The target is protein ApaG from Nitrosomonas eutropha: MKNDQKYDIKVQVRTTYLQDQSDPAQEQYVFAYTITINNIGSVASQLVSRHWIITGGDGETREVRGLGVVGEQPLLKPGESFEYTSGTAISSIAGSMKGSYQMVAEDGFHFSVEIPEFILSVPRVLH

The starting antibody Fv, numbered sequentially along each chain, is: VH: QVQLVQSGAEVKKPGASVKVSCKAFGYTFTLQDMHWVRQAPGQGLEWVGWIASFNGNTNYAQKFQGRVTMTRDTSISTAYMELSRLRSDDTAVYYCAREGETNDAMEIWGQGTMVTVSS VL: DIQMTQSPSSVSASVGDRVTIACRASESISDFLNWYQQRPGKAPQLLIYAADKLNSGVPSRFSGSGSGTDFTLTINSLQPEDFATYYCQQDYSYPLTFGGGTKLEIK

Co-folded model of the target and the binder:
């Protein structure tokens, strides 16, 4: 890890199927996703907005654009992290999400942080 | 079919509190967040705050910080706004409004709850 | 806080007219600009989001344009049901803020 990288944000994702909030009879499958955002760069950076692309099992996509995450626009100093959980629904037992965060560093530089595609799937052993 | 139904009108004295409810129908309550917006008689719209339906996190306009509390009960698909230490200039219609599925715009509105604060 | 300034504050027009309403933000908000219609005694209704995208069910005579600080709502061929108050609103940064409103009246 280089100490002289100014803009370097790492994102980790984990997902959970929410059976209690899902309605398979209506083809509604609800998932929680927990995102950990870590500033491993050398300049403090603020999360401004998010952009999600959600793909269902039928290949249809849906976009979500919005201000911040969970009502916050966190300012992450070097070495700081922010973790949050939110939810989404898809109409199939499997799908995916990918996206980005729009960031602004305290030196005024705007940059985007990609969130690589991650899978949403209903566990097959649920009863 | 998506609908927000708010509690009825309230008349309060200065110094009291009011709690307005907003019950959601026709969608999975935890998947879209809720705003509260007020409108004084003959005036424009004013944002009061926001609550994440999923986890209950909140963001309030500064002028209401310390006086407003937003909560929700996911088991009955209901959001609440409580405003304390009421004063006459809190007289307004209070609306709940749900965010859109693809954006943060206030897509679905409740019918409004008139709160009158008079001595 | 981002201030939203609407002009004009009121306008009189006839059925069939074209009307344009302006909204200016005190700082750049990219395309994070929404438009609402409010009929007397009713809750607001979303018309336009993301500056130029029509909400589901909104007639195509409504359109939005602009980015950055200057935005417009255009209503082509006014209908009787379009006489209402119109508000712009930014969702670029907290706190969310509305314009002061533009009242559209029948001439």
């Amino acid at each position: 890890m280089k100490n002289d990288q100014k803009y370097d944000i790492k994102v980790q994702v984990r997902t959970t199927y929410l059976q209690d909030q899902s309605d398979p009879a209506q083809e509604q499958y609800v998932f929680a996703y927990t995102i950990t955002i870590n500033n491993i760069g050398s300049v403090a950076s603020q999360l401004v907005s998010r952009h999600w692309i959600i793909t269902g099992g039928d290949g249809e996509t849906r976009e979500v654009r919005g201000l911040g995450v969970v009502g916050e626009q966190p300012l992450l100093k070097p070495g700081e992290s922010f973790e949050y959980t939110s939810g989404t629904a898809i109409s199939s037992i499997a799908g995916s999400m990918k996206g980005s965060y729009q960031m602004v560093a305290e030196d005024g530089f705007h940059f985007s942080v990609e969130i690589p595609e991650f899978i949403l799937s209903v566990p097959r052993v649920l009863h | 079919q998506v609908q927000l139904v708010q509690s009825g009108a309230e008349v309060k004295k200065p110094g009291a509190s009011v709690k307005v409810s907003c019950k959601a129908f026709g969608y999975t309550f935890t998947l879209q967040d809720m705003h509260w917006v007020r409108q004084a008689p003959g005036q424009g719209l004013e944002w009061v705050g926001w609550i994440a339906s999923f986890n209950g996190n909140t963001n309030y306009a500064q002028k209401f910080q310390g006086r407003v509390t937003m909560t929700r009960d996911t088991s009955i698909s209901t959001a609440y706004m409580e405003l304390s230490r009421l004063r006459s200039d809190d007289t307004a219609v209070y609306y709940c409004a749900r965010e859109g599925e693809t954006n943060d715009a206030m897509e679905i509105w409740g019918q409004g709850t008139m709160v009158t604060v008079s001595s | 806080d981002i201030q939203m300034t609407q002009s004009p504050s009121s306008v009189s027009a006839s059925v069939g007219d074209r009307v344009t309403i302006a909204c200016r933000a005190s700082e750049s908000i990219s395309d994070f600009l929404n438009w609402y219609q409010q009929r007397p005694g009713k809750a607001p209704q979303l018309l336009i989001y993301a500056a130029d995208k029509l909400n589901s069910g909104v007639p195509s005579r409504f359109s939005g344009s602009g980015s950055g600080t200057d935005f417009t709502l255009t209503i082509n061929s006014l209908q009787p049901e379009d006489f209402a108050t119109y508000y712009c609103q930014q969702d670029y940064s907290y706190p969310l803020t509305f314009g002061g409103g533009t009242k559209l009246e029948i001439k």

All structures and binding effects here are model predictions, and experiments might show something different.

What happens with heavy-chain E101D and light-chain F32W, when the glutamate only grazes target R62 and V64 and the phenylalanine rests against target S49? The modelled interface stays about level, so neither mutation is kept. The larger tryptophan also reaches target R65, G66 and L67, but light-chain Y92 loses target V48, perhaps offsetting the gain.

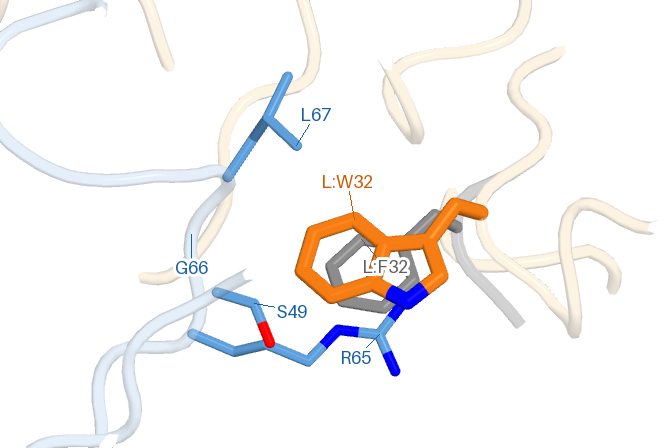
Light-chain F32W beside target S49, R65, G66 and L67, with the old side chain gray, the new one orange and the target blue. Throughout, dashed lines are the polar contacts of just the one model drawn; the text follows the consensus of the predictions, so the two can differ.

Heavy-chain N57 hydrogen-bonds to target E72 and the backbone of V70, so what does N57Y do? It makes little difference to the modelled interface and is dropped. Tyrosine keeps a bond to E72 and lies against both residues but gives up the backbone bond, apparently an even trade.

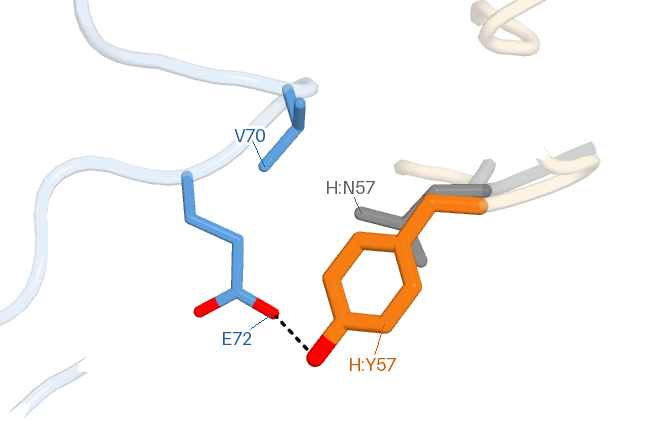
Heavy-chain N57Y beside target V70 and E72.

Heavy-chain N59, T102 and D104 hydrogen-bond to the target backbone at G71, R65 and L67 respectively, and D104 forms a salt bridge with target R50. How does heavy-chain N59F/T102K/D104N fare? The modelled interface deteriorates sharply. The G71 bond and the salt bridge disappear, while the other two bonds survive. Removing an acid and adding a lysine near target arginines is plausibly unfavorable, though no single mutation can be blamed.

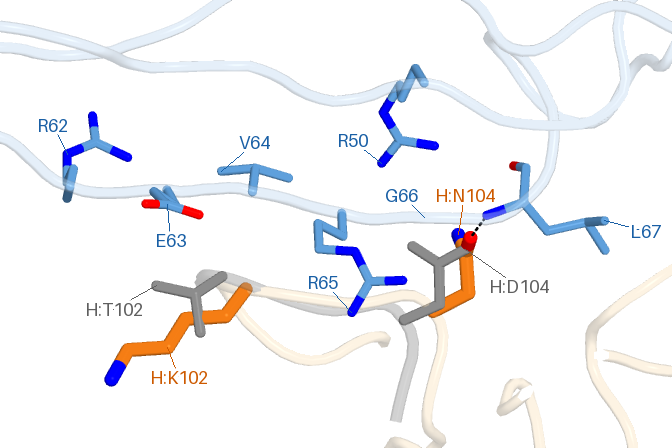
Heavy-chain T102K/D104N with target R50 and R62 through L67.

What if the same threonine and aspartate become heavy-chain T102D/D104L, alongside light-chain D91Y at a position skimming target L67? This candidate's modelled interface deteriorates. The new aspartate meets target R62 but lacks the backbone bond to R65, and leucine touches target R65 and G66 without bonding to R50 or L67. The tyrosine adds little, so the lost polar links are a likely cause.

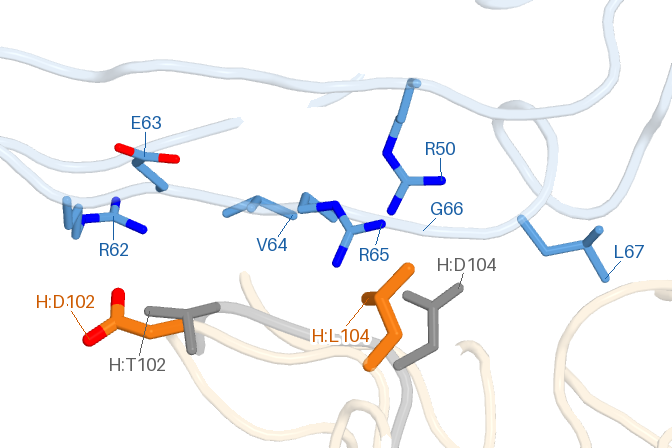
Heavy-chain T102D/D104L with target R50 and R62 through L67.

How does heavy-chain T30Y/L31Y suit a spot where threonine hydrogen-bonds to target Q21 and leucine covers target G87, T88 and A89? The modelled interface deteriorates. The first tyrosine trades the bond for contact with target L18, Q21 and V30, and the second misses G87. Two rings may be too bulky together here.

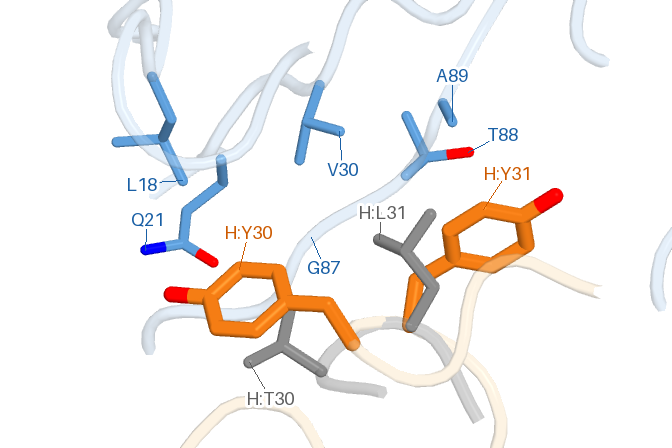
Heavy-chain T30Y/L31Y among target L18, Q21, V30 and G87 through A89.

Heavy-chain F54 spans target L18, A32, T85, S86 and G87, while light-chain S93 brushes target L67 and Q73. What follows from heavy-chain F54L with light-chain S93I? The pair makes the modelled interface deteriorate. Isoleucine engages Q73, but leucine retains only S86, and heavy-chain N57 loses its hydrogen bonds. The patch probably needs the breadth of a ring.

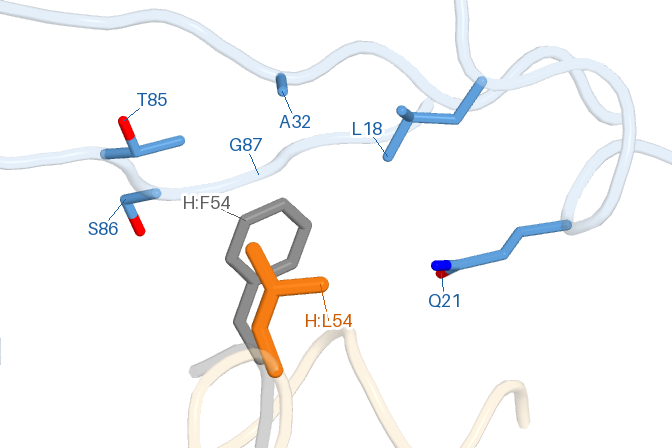
Heavy-chain F54L near target L18, A32 and T85 through G87.

And heavy-chain E101D alone, at the fringe of target R62 and V64? The modelled interface is essentially unchanged, leaving the starting antibody as the best design so far. The residue's backbone gains a hydrogen bond to target R62, with no evident benefit.

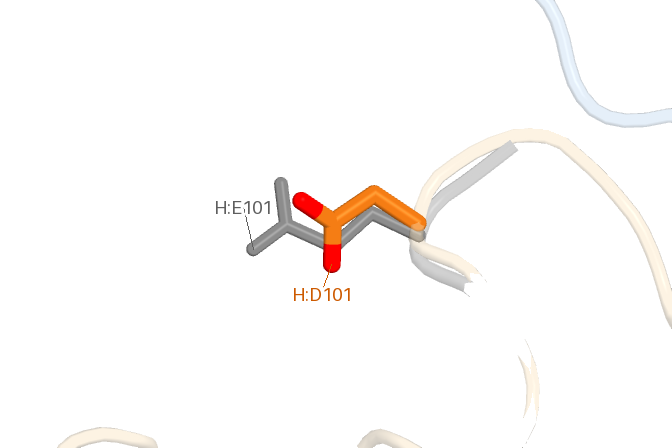
Heavy-chain E101D, with no target residue close enough to draw.

What about heavy-chain N55I, where asparagine hardly reaches target V70 and T85, together with light-chain F32W at the contact with target S49? The modelled interface improves, and this becomes the best design so far. Isoleucine settles against V70, a good hydrophobic match, and tryptophan adds target R65 and G66. Since F32W brought no gain in its earlier pairing, the isoleucine or the combination is probably responsible.

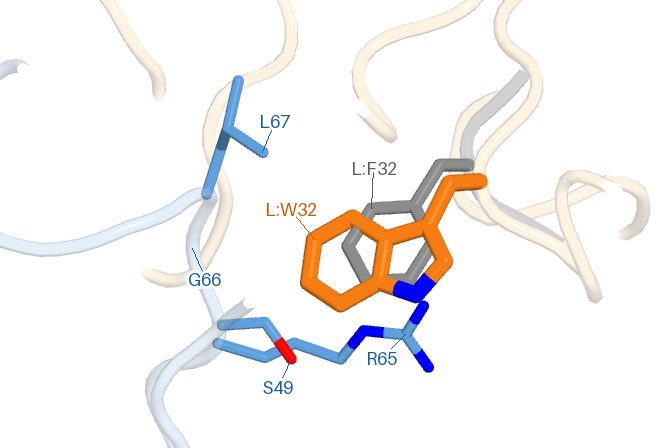
Light-chain F32W against target S49, R65, G66 and L67.

Heavy-chain A52 has no stable contact with the target, so what comes of A52S? The modelled interface improves slightly, and serine is carried forward. It has no lasting target partner either, so contacts do not explain the gain.

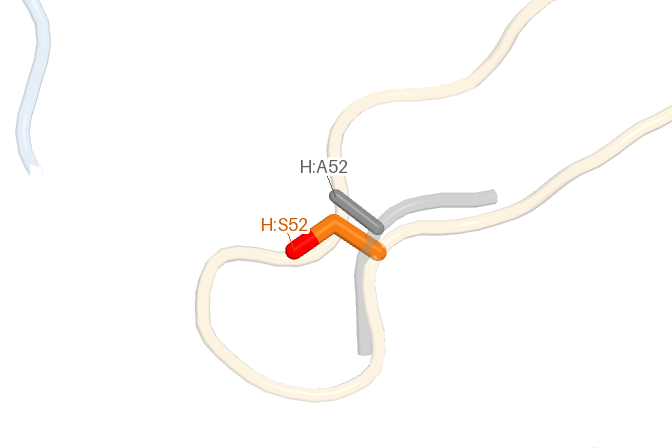
Heavy-chain A52S, with no target residue in drawing range.

What does heavy-chain T30I/F54L with light-chain W32F do, given threonine's bond to target Q21, phenylalanine's place over target L18 and A32, and tryptophan's reach to target R65? Here the modelled interface deteriorates. Isoleucine touches Q21 without bonding, leucine holds only target T85 and S86, and the smaller light-chain ring loses R65, as does a salt bridge from light-chain D31. Shrinking both aromatics likely sacrifices useful surface.

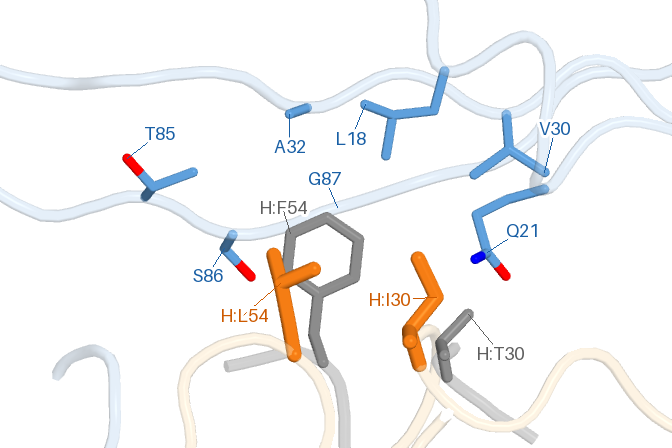
Heavy-chain T30I/F54L near target L18, Q21, A32 and T85 through G87.

With heavy-chain E101 scarcely meeting target R62 and V64, and light-chain D31 paired with target R65, how do heavy-chain E101Y and light-chain D31E fare? The modelled interface deteriorates. Tyrosine hydrogen-bonds to R62, but the light-chain glutamate loses the salt bridge, and heavy-chain T28 releases target Q28. An acid's length may matter as well as its charge.

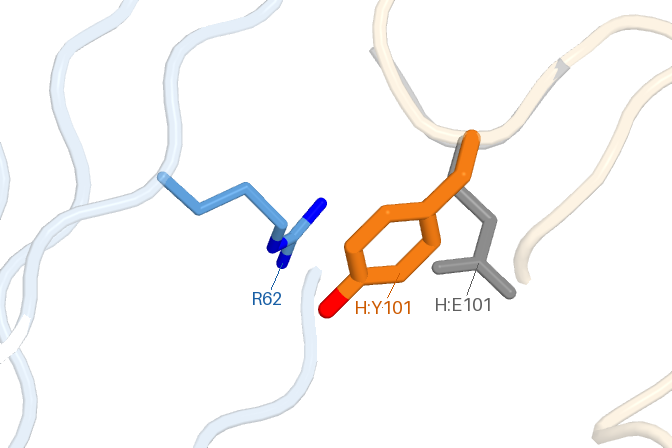
Heavy-chain E101Y beside target R62.

Suppose heavy-chain T30I/E101D joins light-chain S93T, altering the bond to target Q21 and the faint contacts around target R62 and Q73. What then? The modelled interface improves slightly, and all three enter the best design so far. Isoleucine leans on Q21, aspartate remains peripheral, and the new threonine hydrogen-bonds to Q73. That bond may help, as may heavy-chain F54 regaining target T85.

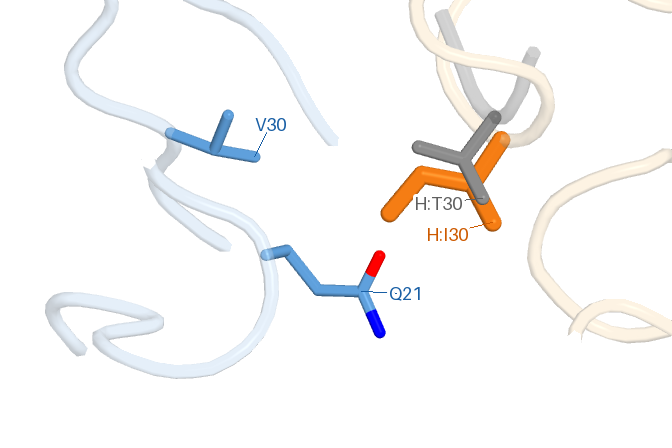
Heavy-chain T30I beside target Q21 and V30.

How does heavy-chain F54L, at the broad patch around target A32 and S86, combine with light-chain L96P, where leucine just brushes target L67? The modelled interface deteriorates severely. Heavy-chain L54 keeps only S86, and proline makes no steady contact. Beyond the missing ring, proline may distort its loop by restricting the backbone.

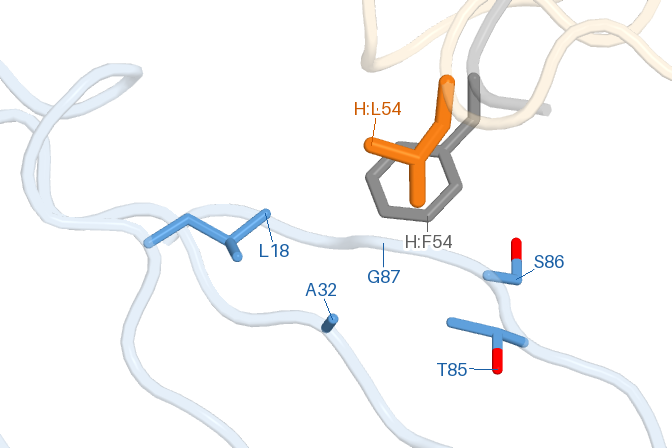
Heavy-chain F54L with target L18, A32 and T85 through G87.

Heavy-chain D104 and light-chain D31 form salt bridges with target R50 and R65 respectively, and light-chain W32 covers target S49, R65 and G66. What results from heavy-chain D104F with light-chain D31Y/W32D? The modelled interface holds roughly steady, and the candidate is set aside. Both light-chain positions disengage, but phenylalanine covers target S49 and R65 through L67, while heavy-chain D33 pairs with R50. The ring and the acid seem to be supplied from new positions.

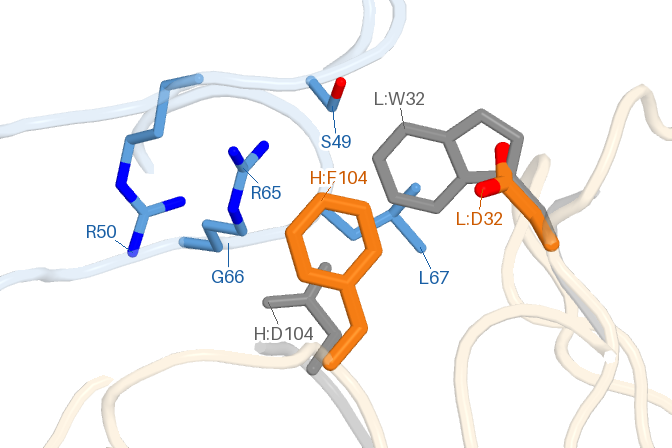
Heavy-chain D104F and light-chain W32D near target S49, R50 and R65 through L67, with the old binder overlaid on the new pose.

What of heavy-chain I30T and light-chain Y94F, where isoleucine touches target Q21 and tyrosine lies against target L67 and G71? The modelled interface deteriorates. Threonine recovers its bond, and phenylalanine adds target E72 and Q73, so the local contacts do not explain it. The cost may lie elsewhere, as heavy-chain F54 loses target T85 and heavy-chain N57 its bond to target V70.

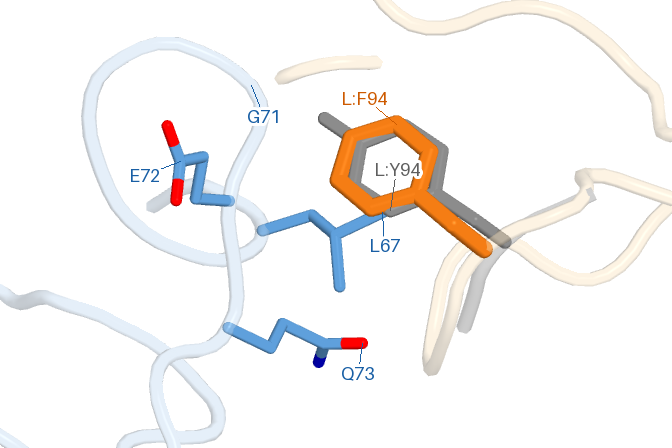
Light-chain Y94F among target L67, G71, E72 and Q73.

Heavy-chain N57 bonds to the backbone of target V70, whereas heavy-chain G100 and light-chain I29 have no regular target partners. Where does heavy-chain N57A/G100A with light-chain I29V lead? The modelled interface improves, giving a new best design so far. None of the new residues makes much contact, but heavy-chain D101 gains a salt bridge with target R62, and heavy-chain L31 reaches target A89. The effect looks indirect, perhaps because replacing glycine steadies the loop carrying D101.

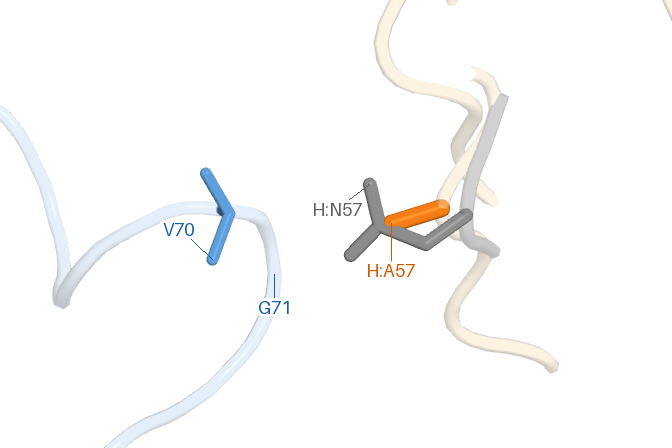
Heavy-chain N57A beside target V70 and G71.

What does heavy-chain T102E/N103Y change, when threonine touches target R62 and E63 and bonds backbone to backbone with R65, which the asparagine only grazes? The modelled interface comes out much the same, and neither mutation is retained. Glutamate preserves those contacts, plausibly because a backbone bond can survive a change of side chain. Tyrosine stays marginal, while light-chain D31 and W32 lose target R65.

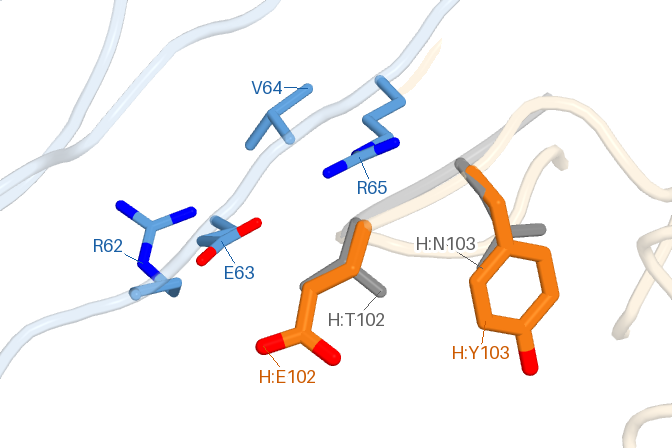
Heavy-chain T102E/N103Y along target R62 through R65.

Heavy-chain F54 covers target L18, A32, S86 and G87, heavy-chain D101 pairs with target R62, and light-chain W32 spans target S49 and R65 through L67. How does heavy-chain F54L/D101L with light-chain W32Q fare? The modelled interface deteriorates. The first leucine keeps only G87, the second touches R62 without a salt bridge, and glutamine disengages. Any of these losses could contribute.

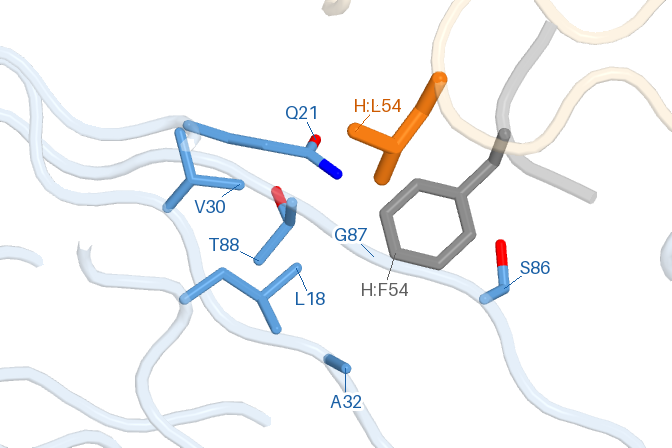
Heavy-chain F54L near target L18, A32 and S86 through T88.

What happens with light-chain S30D/N55Q, at two positions with no persistent hold on the target? The modelled interface improves slightly, and both are kept. Neither new residue makes steady contact, so the reason is unclear, although added negative charge might complement the target's arginines from a distance.

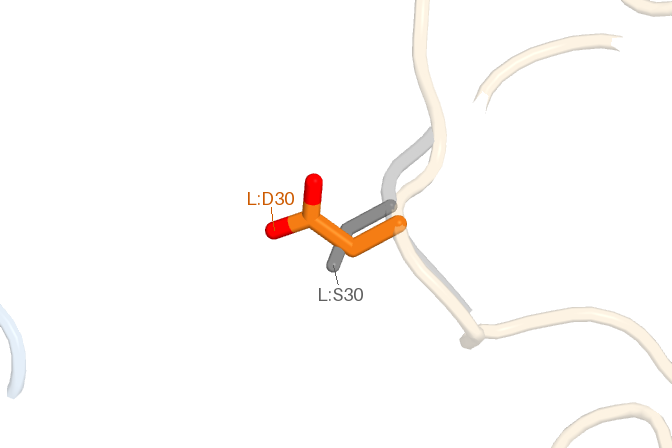
Light-chain S30D, with no target residue near enough to show.

That candidate is the best overall, with a confidently predicted interface that improves greatly on the start. It carries heavy-chain T30I/A52S/N55I/N57A/G100A/E101D and light-chain I29V/S30D/F32W/N55Q/S93T: VH: QVQLVQSGAEVKKPGASVKVSCKAFGYTFILQDMHWVRQAPGQGLEWVGWISSFIGATNYAQKFQGRVTMTRDTSISTAYMELSRLRSDDTAVYYCAREADTNDAMEIWGQGTMVTVSS VL: DIQMTQSPSSVSASVGDRVTIACRASESVDDWLNWYQQRPGKAPQLLIYAADKLQSGVPSRFSGSGSGTDFTLTINSLQPEDFATYYCQQDYTYPLTFGGGTKLEIK

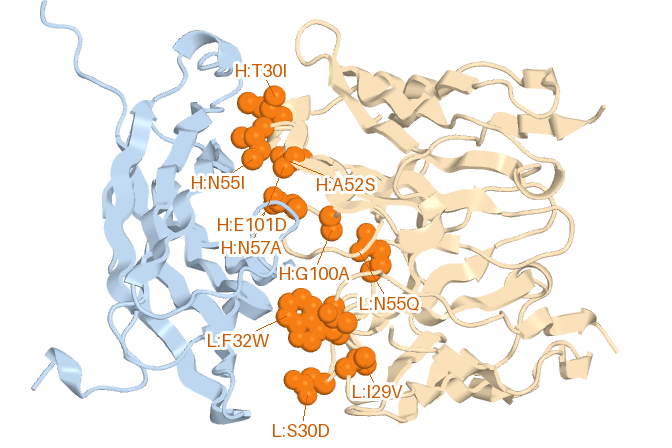
The final complex, with the target pale blue, the binder pale orange and side chains that differ from the start as orange spheres.

So what does this target want from a binder? The predictions favor broad aromatic and hydrophobic contacts: heavy-chain F54 over target L18, A32 and T85 through G87, heavy-chain W50 and I55 around target V70, and light-chain Y94 against target L67 and G71. They also favor a ring over target S49 and R65 through L67, supplied by light-chain W32, although heavy-chain F104 appears able to stand in.

Around these, the predictions favor short acids facing arginines, with heavy-chain D101 at target R62 and light-chain D31 at target R65. Heavy-chain N59, T102 and D104 provide hydrogen bonds to the target backbone, while heavy-chain T28 and light-chain T93 bond to target Q28 and Q73. Small residues at heavy-chain 52, 57 and 100 accompany predicted gains despite little direct contact.

The warnings all come from combined mutations, so they are less certain individually. The most consistent is against heavy-chain F54L, since the modelled interface deteriorates in every candidate carrying it. The predictions also disfavor paired tyrosines at heavy-chain 30 and 31, proline at light-chain 96, and changing heavy-chain 102 and 104 together in ways that remove polar links without replacing them.